The target is a DUF2007 domain-containing protein from Methanomicrobiaceae, possibly a single domain of it: MVIRVHEQKDLIEKVKLVFSNYTDLDIVMGELASLGFLRTGGNPDILALENTELELYIHINIDNNEKILNYEVLTFDDIKKSLE

The starting antibody Fv, heavy (HC) and light (LC) variable domains: VH: QVQLTESGPGLVAPSQSLSITCTVSGFLLIFWDIHWVRQPPGKGLEWLVVIEYNDDEYYNSALKSRLSISKDNSKSQVFLKMNSLQTDDTAMYYCARGKTMLYWGQGTTLTVSS VL: DIELTQSPATLSVTPGDSVSLSCRASQSVGNKLHWYQQKSHESPRLLIKYTSIKLSGIPSRFSGSGSGTDFTLSINSVETEDFGMYFCQQDYSDVRTFGGGTKLEIK

Computed backbone of the complex, before any changes:
Amino acid sequence: MVIRVHEQKDLIEKVKLVFSNYTDLDIVMGELASLGFLRTGGNPDILALENTELELYIHINIDNNEKILNYEVLTFDDIKKSLE
Amino acid sequence: QVQLTESGPGLVAPSQSLSITCTVSGFLLIFWDIHWVRQPPGKGLEWLVVIEYNDDEYYNSALKSRLSISKDNSKSQVFLKMNSLQTDDTAMYYCARGKTMLYWGQGTTLTVSS
Amino acid sequence: DIELTQSPATLSVTPGDSVSLSCRASQSVGNKLHWYQQKSHESPRLLIKYTSIKLSGIPSRFSGSGSGTDFTLSINSVETEDFGMYFCQQDYSDVRTFGGGTKLEIK
Repeated sequence: MVIRVHEQKDLIEKVKLVFSNYTDLDIVMGELASLGFLRTGGNPDILALENTELELYIHINIDNNEKILNYEVLTFDDIKKSLE
Repeated sequence: QVQLTESGPGLVAPSQSLSITCTVSGFLLIFWDIHWVRQPPGKGLEWLVVIEYNDDEYYNSALKSRLSISKDNSKSQVFLKMNSLQTDDTAMYYCARGKTMLYWGQGTTLTVSS
Repeated sequence: DIELTQSPATLSVTPGDSVSLSCRASQSVGNKLHWYQQKSHESPRLLIKYTSIKLSGIPSRFSGSGSGTDFTLSINSVETEDFGMYFCQQDYSDVRTFGGGTKLEIK
């Protein structure tokens, strides 16, 4: 339950840099895996990834050909807020 | 470049076991489902099995007792095993990626003949 | 398991004809019905997913429709490159199944 705020902010910036540097979905996914993200789910148009240690989610929206449309980085707090 | 390549023994005697490998490149198996699908000569497609990104496995009901699937994420390989081969197991064997199978290998032929 | 019945088994046409290929499921599959094309000596190619969503590069003459148990692949003005096998496939069940296929051949 302890969140390391500095490490979380640093990870968010690294994630942004991955999406800034790469457009290919499979390259992006490989880079996110190296940052400790694992796939936890998703529906047909969204890949959901999580870094549980630093309590971050990534949602990657993809088109019909599995190309990246956009992404969103969410904290566990962001998710809790959206449920209220 | 997403690529899937099947490899196998080509020719096997009846009652023996099949072991075929899907080697993938350009993506990580921890993120994607891999299916096996076969096609006997001149016939339709028969779905065999999937191993999902989270390691859940689902099998063709008629073949479940003879099939197994496994993977080695670090080697980027998925393995299909089928026991008690008969001549009607002669087919082209494909692996394919995704929940909807968008990417396919070129297939490998298995002939079961005495 | 969910059985998919494709009809007709063979469809003989002249280029320029418009055709419809039927796929019927033994129980509802919602919209989780997908269409594949397979040309001679090639791997299958996903054409349409979730009933009606065309993949990039699929010509506008192809369309998919239906719901539940009754699905149709339509090809307006068949071209010579369209001849081959067509398969429907469902993933509503964890146990996936293909239909038996429809052969589209030149008359």

Residues are numbered sequentially along each chain, not by an antibody scheme. All structures and outcomes here are predictions from a structural model, plausible but never measured.

The site spanned a helix, nearby strands and loops. HC Phe31 lay against a largely hydrophobic patch formed by target Met29 and Ala33 on the helix and Leu38, Arg39 and Leu49 on the strands. HC Trp32 touched target Leu25 and Glu66 and hydrogen-bonded to Asp26, while HC Arg97 formed salt bridges with both of those acids. LC CDR-L2 and the adjoining framework met the target loops at Pro44, Asn64 and Asn65.

## Mutant 1

The first mutant combined HC G26A, F31L and Y103W with LC L55T. HC Phe31 had covered the hydrophobic patch and made a backbone hydrogen bond to target Arg39. HC Gly26 had grazed target Asp26, HC Tyr103 had brushed target Asn65 and Glu66, and LC Leu55 had rested on target Asn65.

It scored far below the starting design and could not be placed reliably on the target. Leucine may cover the patch less well than an aromatic ring, but any of the changes could have contributed.

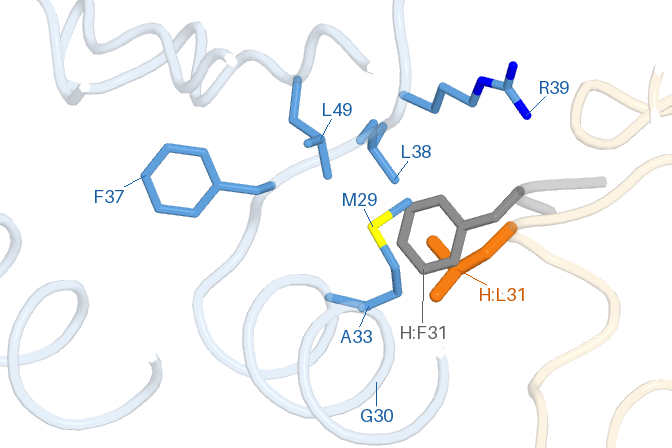
HC F31L near target Met29, Ala33, Leu38, Arg39 and Leu49, with the old side chain gray, the new one orange and target residues blue. Each close-up shows one of several predicted models, with close polar atoms joined by dashes; the text follows the consensus of the predictions, so the two can differ.

## Mutant 2

HC F31M and Y103L came with LC K49H and S56Q. The HC changes revisited the patch and the light contact with target Asn65 and Glu66. LC Lys49 had lain against target Asn64 and hydrogen-bonded to its backbone, while LC Ser56 had touched target Asn65 and bonded to it through the backbone.

The predicted effect was strongly negative, again with no dependable pose. Flexible methionine may be a poor substitute for a rigid ring, and histidine may lack lysine's reach.

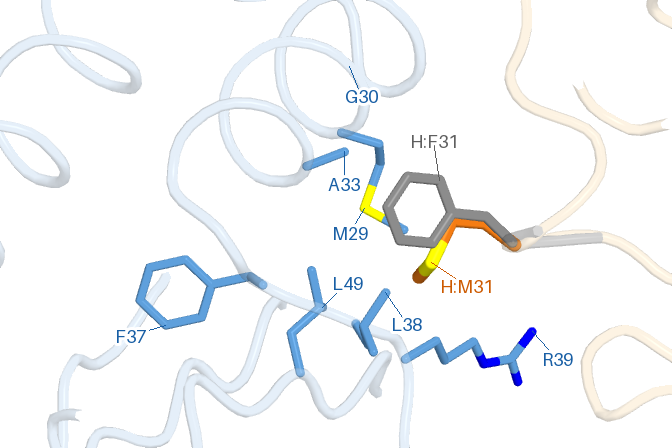
HC F31M, overlaid on the earlier pose, near target Met29, Ala33, Leu38, Arg39 and Leu49.

## Mutant 3

HC Y53W and LC Y50R replaced tyrosines that had rested on target Arg39 and Pro44, respectively.

The pair outperformed the starting design in silico and became the working design. HC Trp53 extended along the target strand from Arg39 to Thr40 and Gly41, and LC Arg50 traded the proline contact for a salt bridge with target Asp45. The broader ring or the charge pairing could explain the gain.

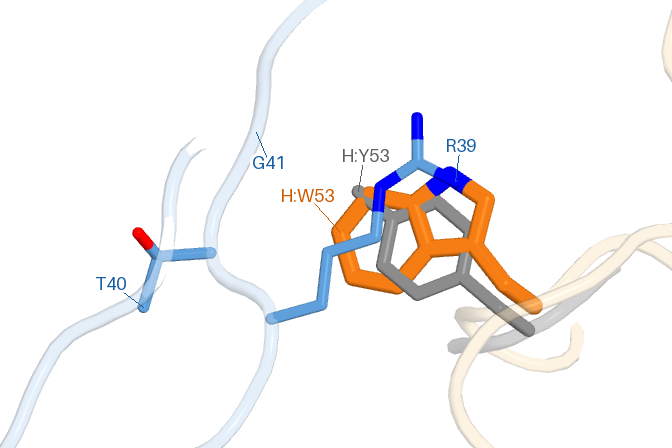
HC Y53W beside target Arg39, Thr40 and Gly41.

## Mutant 4

Next came HC F31I and K99Y with LC L55N. HC Phe31 had occupied the patch, HC Lys99 had touched target Pro44, and LC Leu55 had leaned on target Asn65.

This mutant scored far below the working design. HC Ile31 kept the backbone bond to target Arg39 but packed only against Met29. HC Tyr99 still met target Pro44, and LC Asn55 merely skimmed target Asn64 and Asn65. Leaving most of the patch uncovered was a likely cost, though not an isolated one.

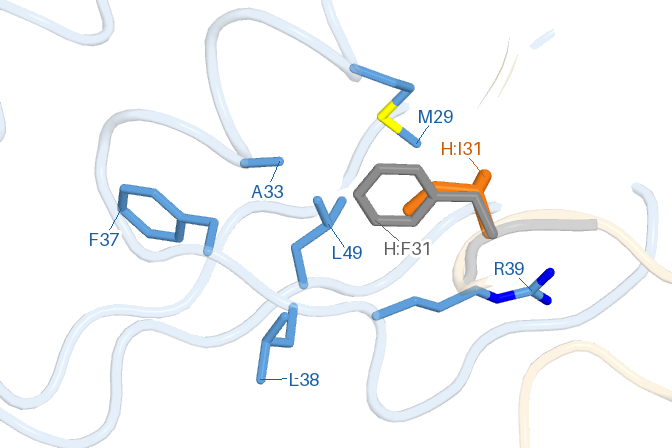
HC F31I near target Met29, Ala33, Leu38, Arg39 and Leu49.

## Mutant 5

LC S56G alone removed the side chain of a serine that had touched target Asn65 and made a backbone hydrogen bond to it.

The predicted effect was neutral, and the serine stayed. Glycine lost the packing but retained the bond, suggesting that the backbone supplied the useful interaction here.

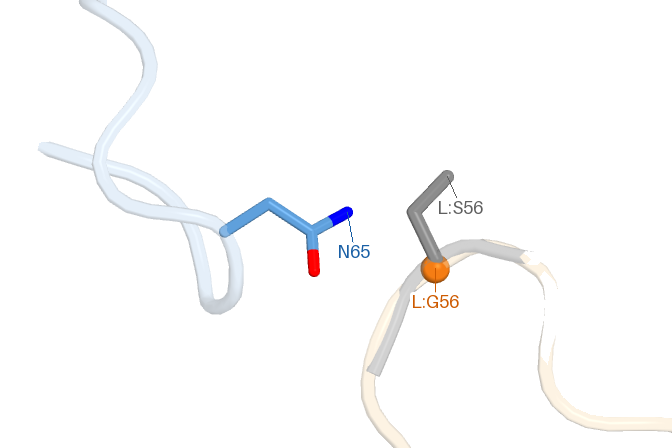
LC S56G beside target Asn65.

## Mutant 6

HC F31L and L102D were joined by LC I53L. Besides HC Phe31 on the patch, these altered HC Leu102, which had lain against target Asn65 and Glu66, and LC Ile53, which had touched target Asn64.

The mutant underperformed badly in silico, and its position on the target was uncertain. An aspartate near target Glu66 could be repelled, adding to any cost of losing the ring.

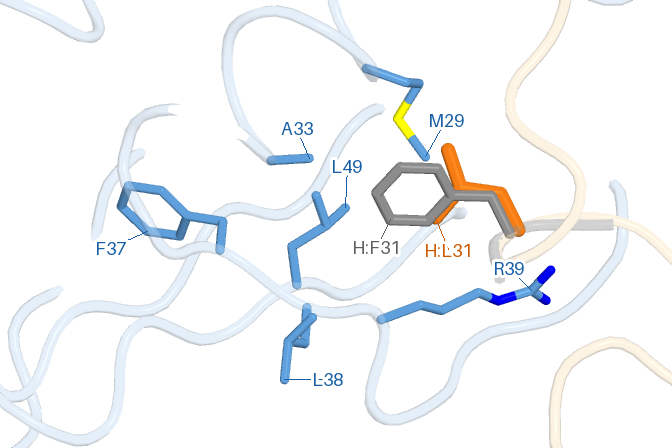
HC F31L, overlaid on the earlier pose, near target Met29, Ala33, Leu38, Arg39 and Leu49.

## Mutant 7

LC I53N put a polar amide in place of the isoleucine resting against target Asn64.

It scored above the working design and was carried forward. LC Asn53 itself hardly reached target Asn64, but LC Arg50 gained a hydrogen bond to that residue. LC Ser56 exchanged its packing against target Asn65 for a further hydrogen bond, and HC Lys99 lost its contact with target Pro44. Removing a branched hydrophobe may have let the neighbours settle against this polar loop.

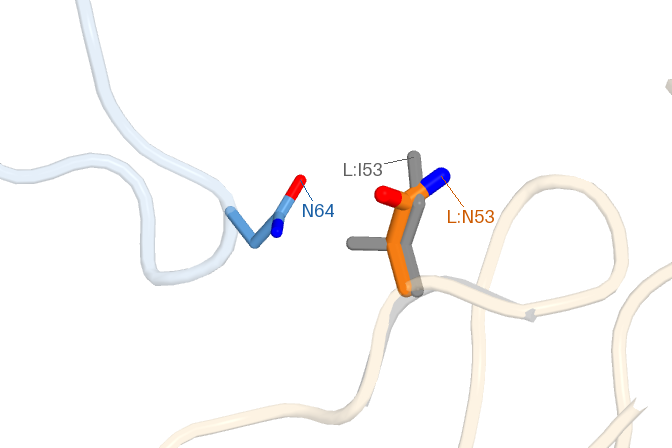
LC I53N beside target Asn64.

## Mutant 8

LC R50W and L55R were tried together. LC Arg50 had paired with target Asp45 and hydrogen-bonded to Asn64, while LC Leu55 by now touched both target Asn64 and Asn65.

The predicted effect was negative. LC Trp50 lay against target Pro44 without either polar interaction. LC Arg55 touched and hydrogen-bonded to target Asn65, and LC Lys54 gained a backbone bond to target Asn64, but LC Ser56 lost its added bond. The new contacts apparently did not repay those given up.

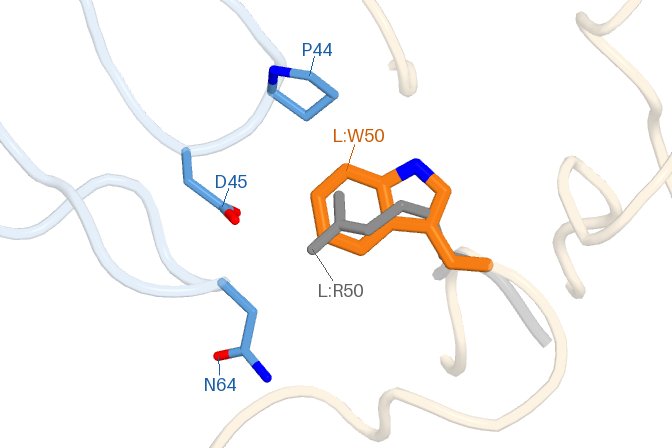
LC R50W near target Pro44, Asp45 and Asn64.

## Mutant 9

HC F27H and L102F changed a phenylalanine lying against target Asp26 and the leucine against target Asn65 and Glu66.

The mutant scored far below the working design and yielded no trustworthy complex. Histidine may have unsettled CDR-H1, or phenylalanine may have crowded the target loop, but there were no contacts to check either idea.

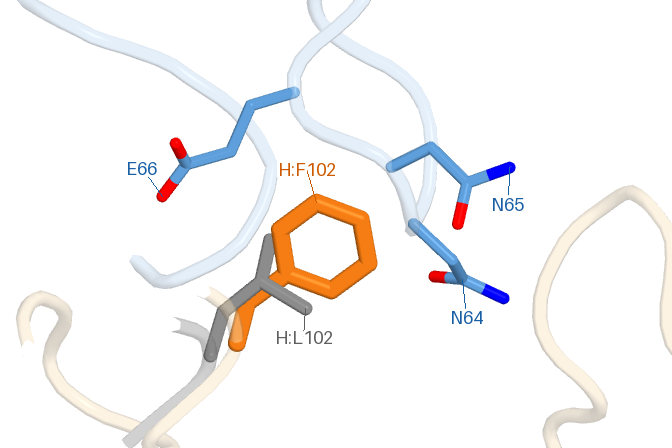
HC L102F near target Asn64, Asn65 and Glu66.

## Mutant 10

HC F31K and LC K49H replaced the ring on the patch and the lysine bonded to the backbone of target Asn64.

In silico, the pair underperformed severely, leaving the pose unresolved. A positive charge on a hydrophobic surface next to target Arg39 would be expected to fit poorly, although the histidine may also have contributed.

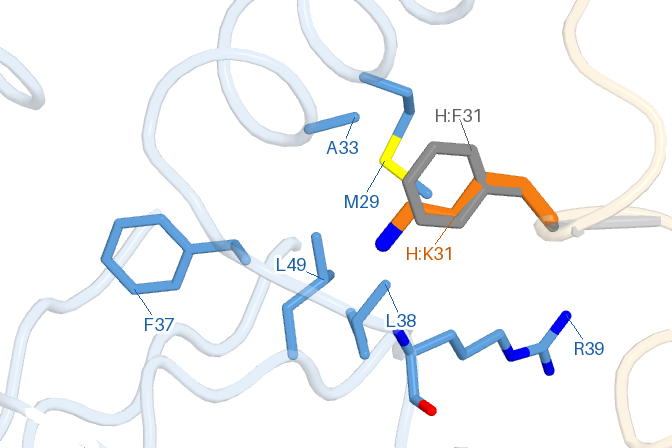
HC F31K, overlaid on the earlier pose, near target Met29, Ala33, Leu38, Arg39 and Leu49.

## Mutant 11

HC L28M accompanied LC S56G and R96N. HC Leu28 had only grazed target Gly30 and Ala33, LC Ser56 had hydrogen-bonded to target Asn65, and LC Arg96 had made no lasting target contact.

The predicted effect was positive, and all three changes entered the working design. HC Met28 settled against target Ala33, LC Gly56 kept the backbone bond, and LC Asn96 also lacked steady contact. Methionine's longer reach toward the helix is a plausible explanation, since S56G had earlier been neutral alone, but an indirect effect of R96N remained possible.

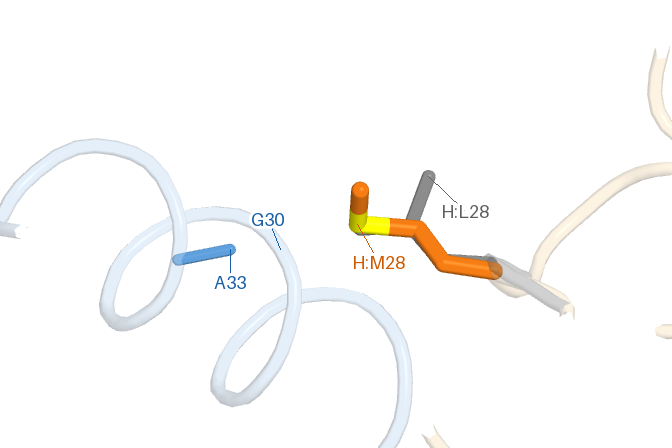
HC L28M beside target Gly30 and Ala33.

## Mutant 12

LC R50Y restored the original tyrosine in place of the arginine paired with target Asp45.

It scored level with the working design, which kept the arginine. LC Tyr50 returned to target Pro44, so ring-on-proline packing and the salt bridge seemed to be worth about the same.

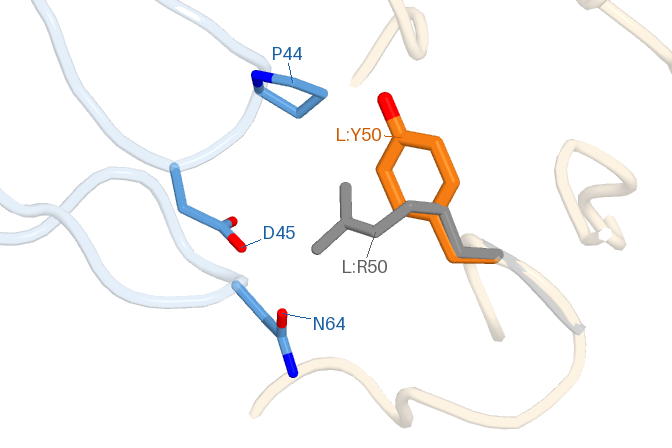
LC R50Y near target Pro44, Asp45 and Asn64.

## Mutant 13

LC K49P and G56L altered the lysine that had touched and hydrogen-bonded to target Asn64 and the glycine bonded to target Asn65.

A strongly negative effect was predicted. LC Leu56 preserved the backbone bond, whereas LC Pro49 still touched target Asn64 but lost its hydrogen bond. Proline has no donor and could also distort the framework leading into CDR-L2, making it the likelier cause.

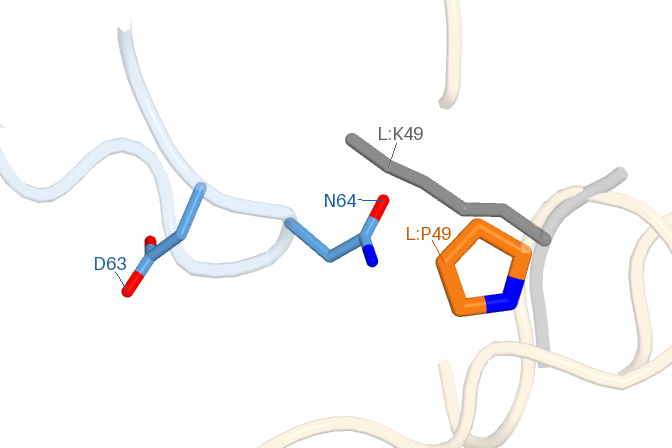
LC K49P beside target Asp63 and Asn64.

## Mutant 14

HC Y103K was combined with LC L55N and G56T. HC Tyr103 had brushed target Asn65 and Glu66, LC Leu55 had rested on target Asn64 and Asn65, and LC Gly56 had made the backbone bond to Asn65.

This combination underperformed the working design in silico. HC Lys103 only grazed target Glu66, with no salt bridge, and LC Asn55 made little contact with either asparagine. LC Thr56 added a hydrogen bond to target Asn65, and HC Val2 reached target Asp26. The lost leucine packing may have outweighed these additions.

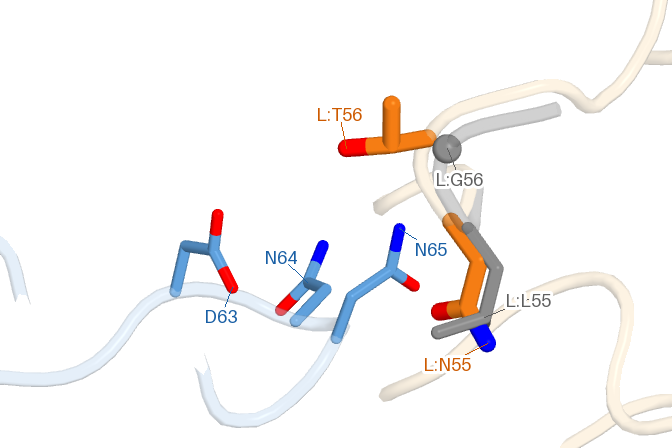
LC L55N and G56T near target Asp63, Asn64 and Asn65.

## Mutant 15

HC I30M, W53Y and G98A came with LC R50Y. HC Ile30 had skimmed target Leu38 and Arg39, HC Trp53 had spanned target Arg39 to Gly41, and HC Gly98 had made no steady contact. LC Arg50 had paired with target Asp45.

The mutant outperformed the working design in silico and replaced it. HC Met30 lightly touched target Ala33, Phe37 and Leu38, the restored tyrosines resumed their original contacts, and LC Leu55 lost contact with target Asn64.

HC Ala98 had no steady contact either, but neighbouring HC Lys99 gained hydrogen bonds to the backbone of target Asn43 and Ile46, despite approaching the positive Arg39. Alanine may have steadied CDR-H3 in a shape that allowed this, though it was never tested alone.

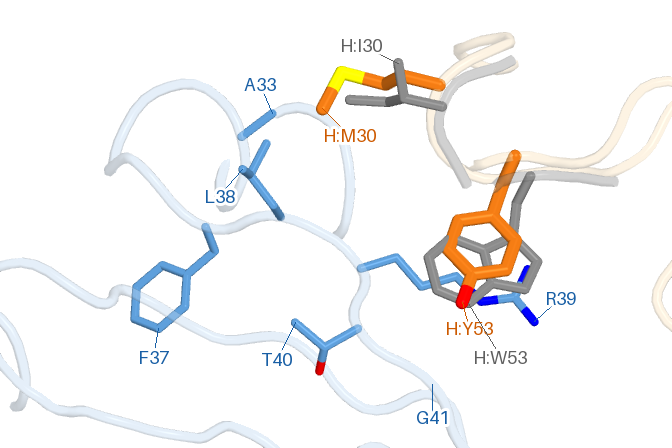
HC W53Y and I30M near target Ala33, Phe37, Leu38, Arg39, Thr40 and Gly41.

## Mutant 16

HC Y53R and K99R introduced a pair of arginines. HC Tyr53 had rested on target Arg39. HC Lys99, besides its bonds to the target backbone, had lain against target Pro44, Leu47 and Ile62.

The result scored far below the working design. HC Arg53 bonded to the backbone of target Thr40 but brought another positive charge close to Arg39. HC Arg99 kept the packing and the bond to target Asn43, switching the other from Ile46 to Pro44, while HC Trp32 lost contact with target Leu47. Charge repulsion and the bulkier group at HC 99 were both plausible costs.

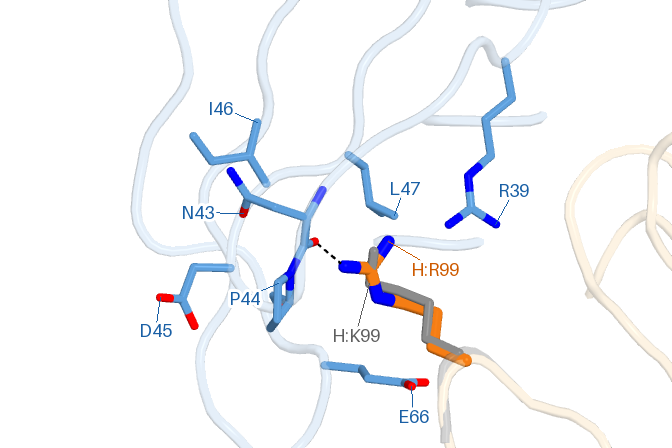
HC K99R near target Arg39, Asn43, Pro44, Ile46 and Leu47.

## Mutant 17

HC F27Y and T100D were paired with LC N53Q. HC Phe27 had lain against target Asp26, HC Thr100 had just reached target Glu66, and LC Asn53 had grazed target Asn64.

The predicted effect was sharply negative, and no convincing pose emerged. Aspartate near target Glu66 may have been repelled, but the added hydroxyl and longer amide could not be excluded as causes.

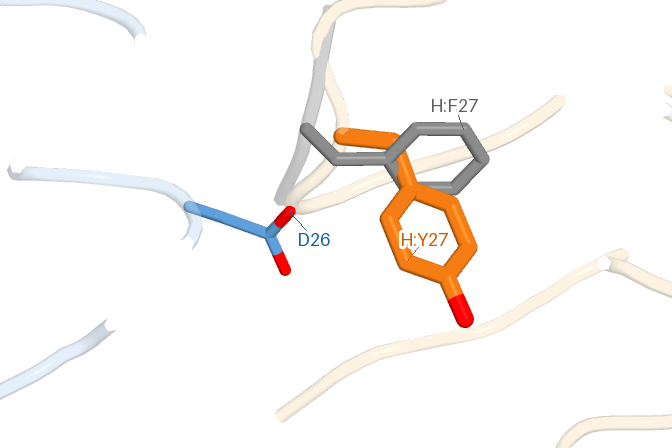
HC F27Y beside target Asp26.

## Mutant 18

HC Y103F and LC L55I were conservative changes to the tyrosine brushing target Asn65 and Glu66 and the leucine resting on Asn65.

The mutant scored about even with the working design and was not adopted. HC Phe103 grazed only target Glu66, and LC Ile55 lightly touched target Asn64 and Asn65. The hydroxyl and the exact branching appeared to matter little.

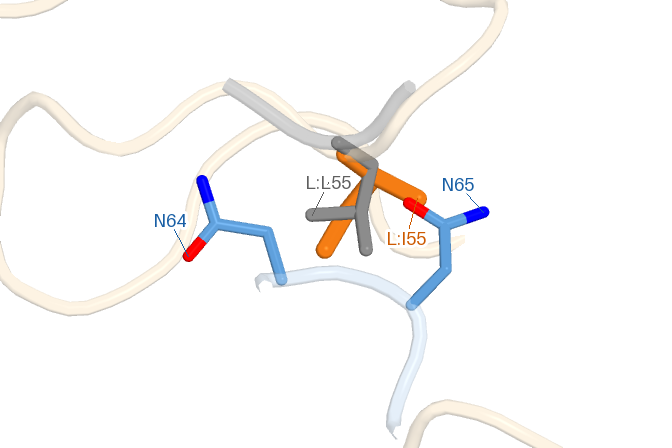
LC L55I beside target Asn64 and Asn65.

## The resulting design

Mutant 15 was the best overall: VH: QVQLTESGPGLVAPSQSLSITCTVSGFMLMFWDIHWVRQPPGKGLEWLVVIEYNDDEYYNSALKSRLSISKDNSKSQVFLKMNSLQTDDTAMYYCARAKTMLYWGQGTTLTVSS VL: DIELTQSPATLSVTPGDSVSLSCRASQSVGNKLHWYQQKSHESPRLLIKYTSNKLGGIPSRFSGSGSGTDFTLSINSVETEDFGMYFCQQDYSDVNTFGGGTKLEIK

It scored far above the start, with a confidently predicted interface. It carried HC L28M, I30M and G98A and LC I53N, S56G and R96N, while HC Tyr53 and LC Tyr50 had returned to their starting identities.

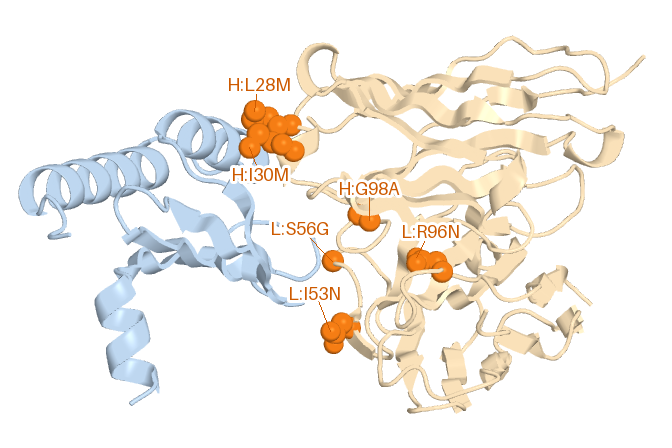
The final complex, with the target pale blue, the binder pale orange and side chains that differ from the start as orange spheres.

## What the target wants

The predictions favored phenylalanine at HC 31, covering target Met29, Ala33, Leu38, Arg39 and Leu49, with HC Met28 alongside. Every mutant replacing that ring fared far worse, although each carried other changes. They also favored keeping HC Phe27 against target Asp26 and leucine at HC 102. HC Trp32 and Arg97 engaged the acidic Asp26 and Glu66 but were never varied.

Around target Arg39 and Pro44, the best model used an aromatic at HC 53 and a lysine at HC 99, preceded by alanine, to reach the target backbone. Tyrosine or arginine served at LC 50.

At the target's Asn64–Asn65 loop, the predictions favored a long hydrogen-bond donor at LC 49, asparagine over isoleucine at LC 53, and an aliphatic side chain at LC 55. LC 54 and 56 bonded through the backbone, and glycine sufficed at 56.

On the evidence of combined changes, the predictions argued against acids near target Glu66, further positive charge beside target Arg39, proline at LC 49, and smaller or charged replacements for the ring on the hydrophobic patch.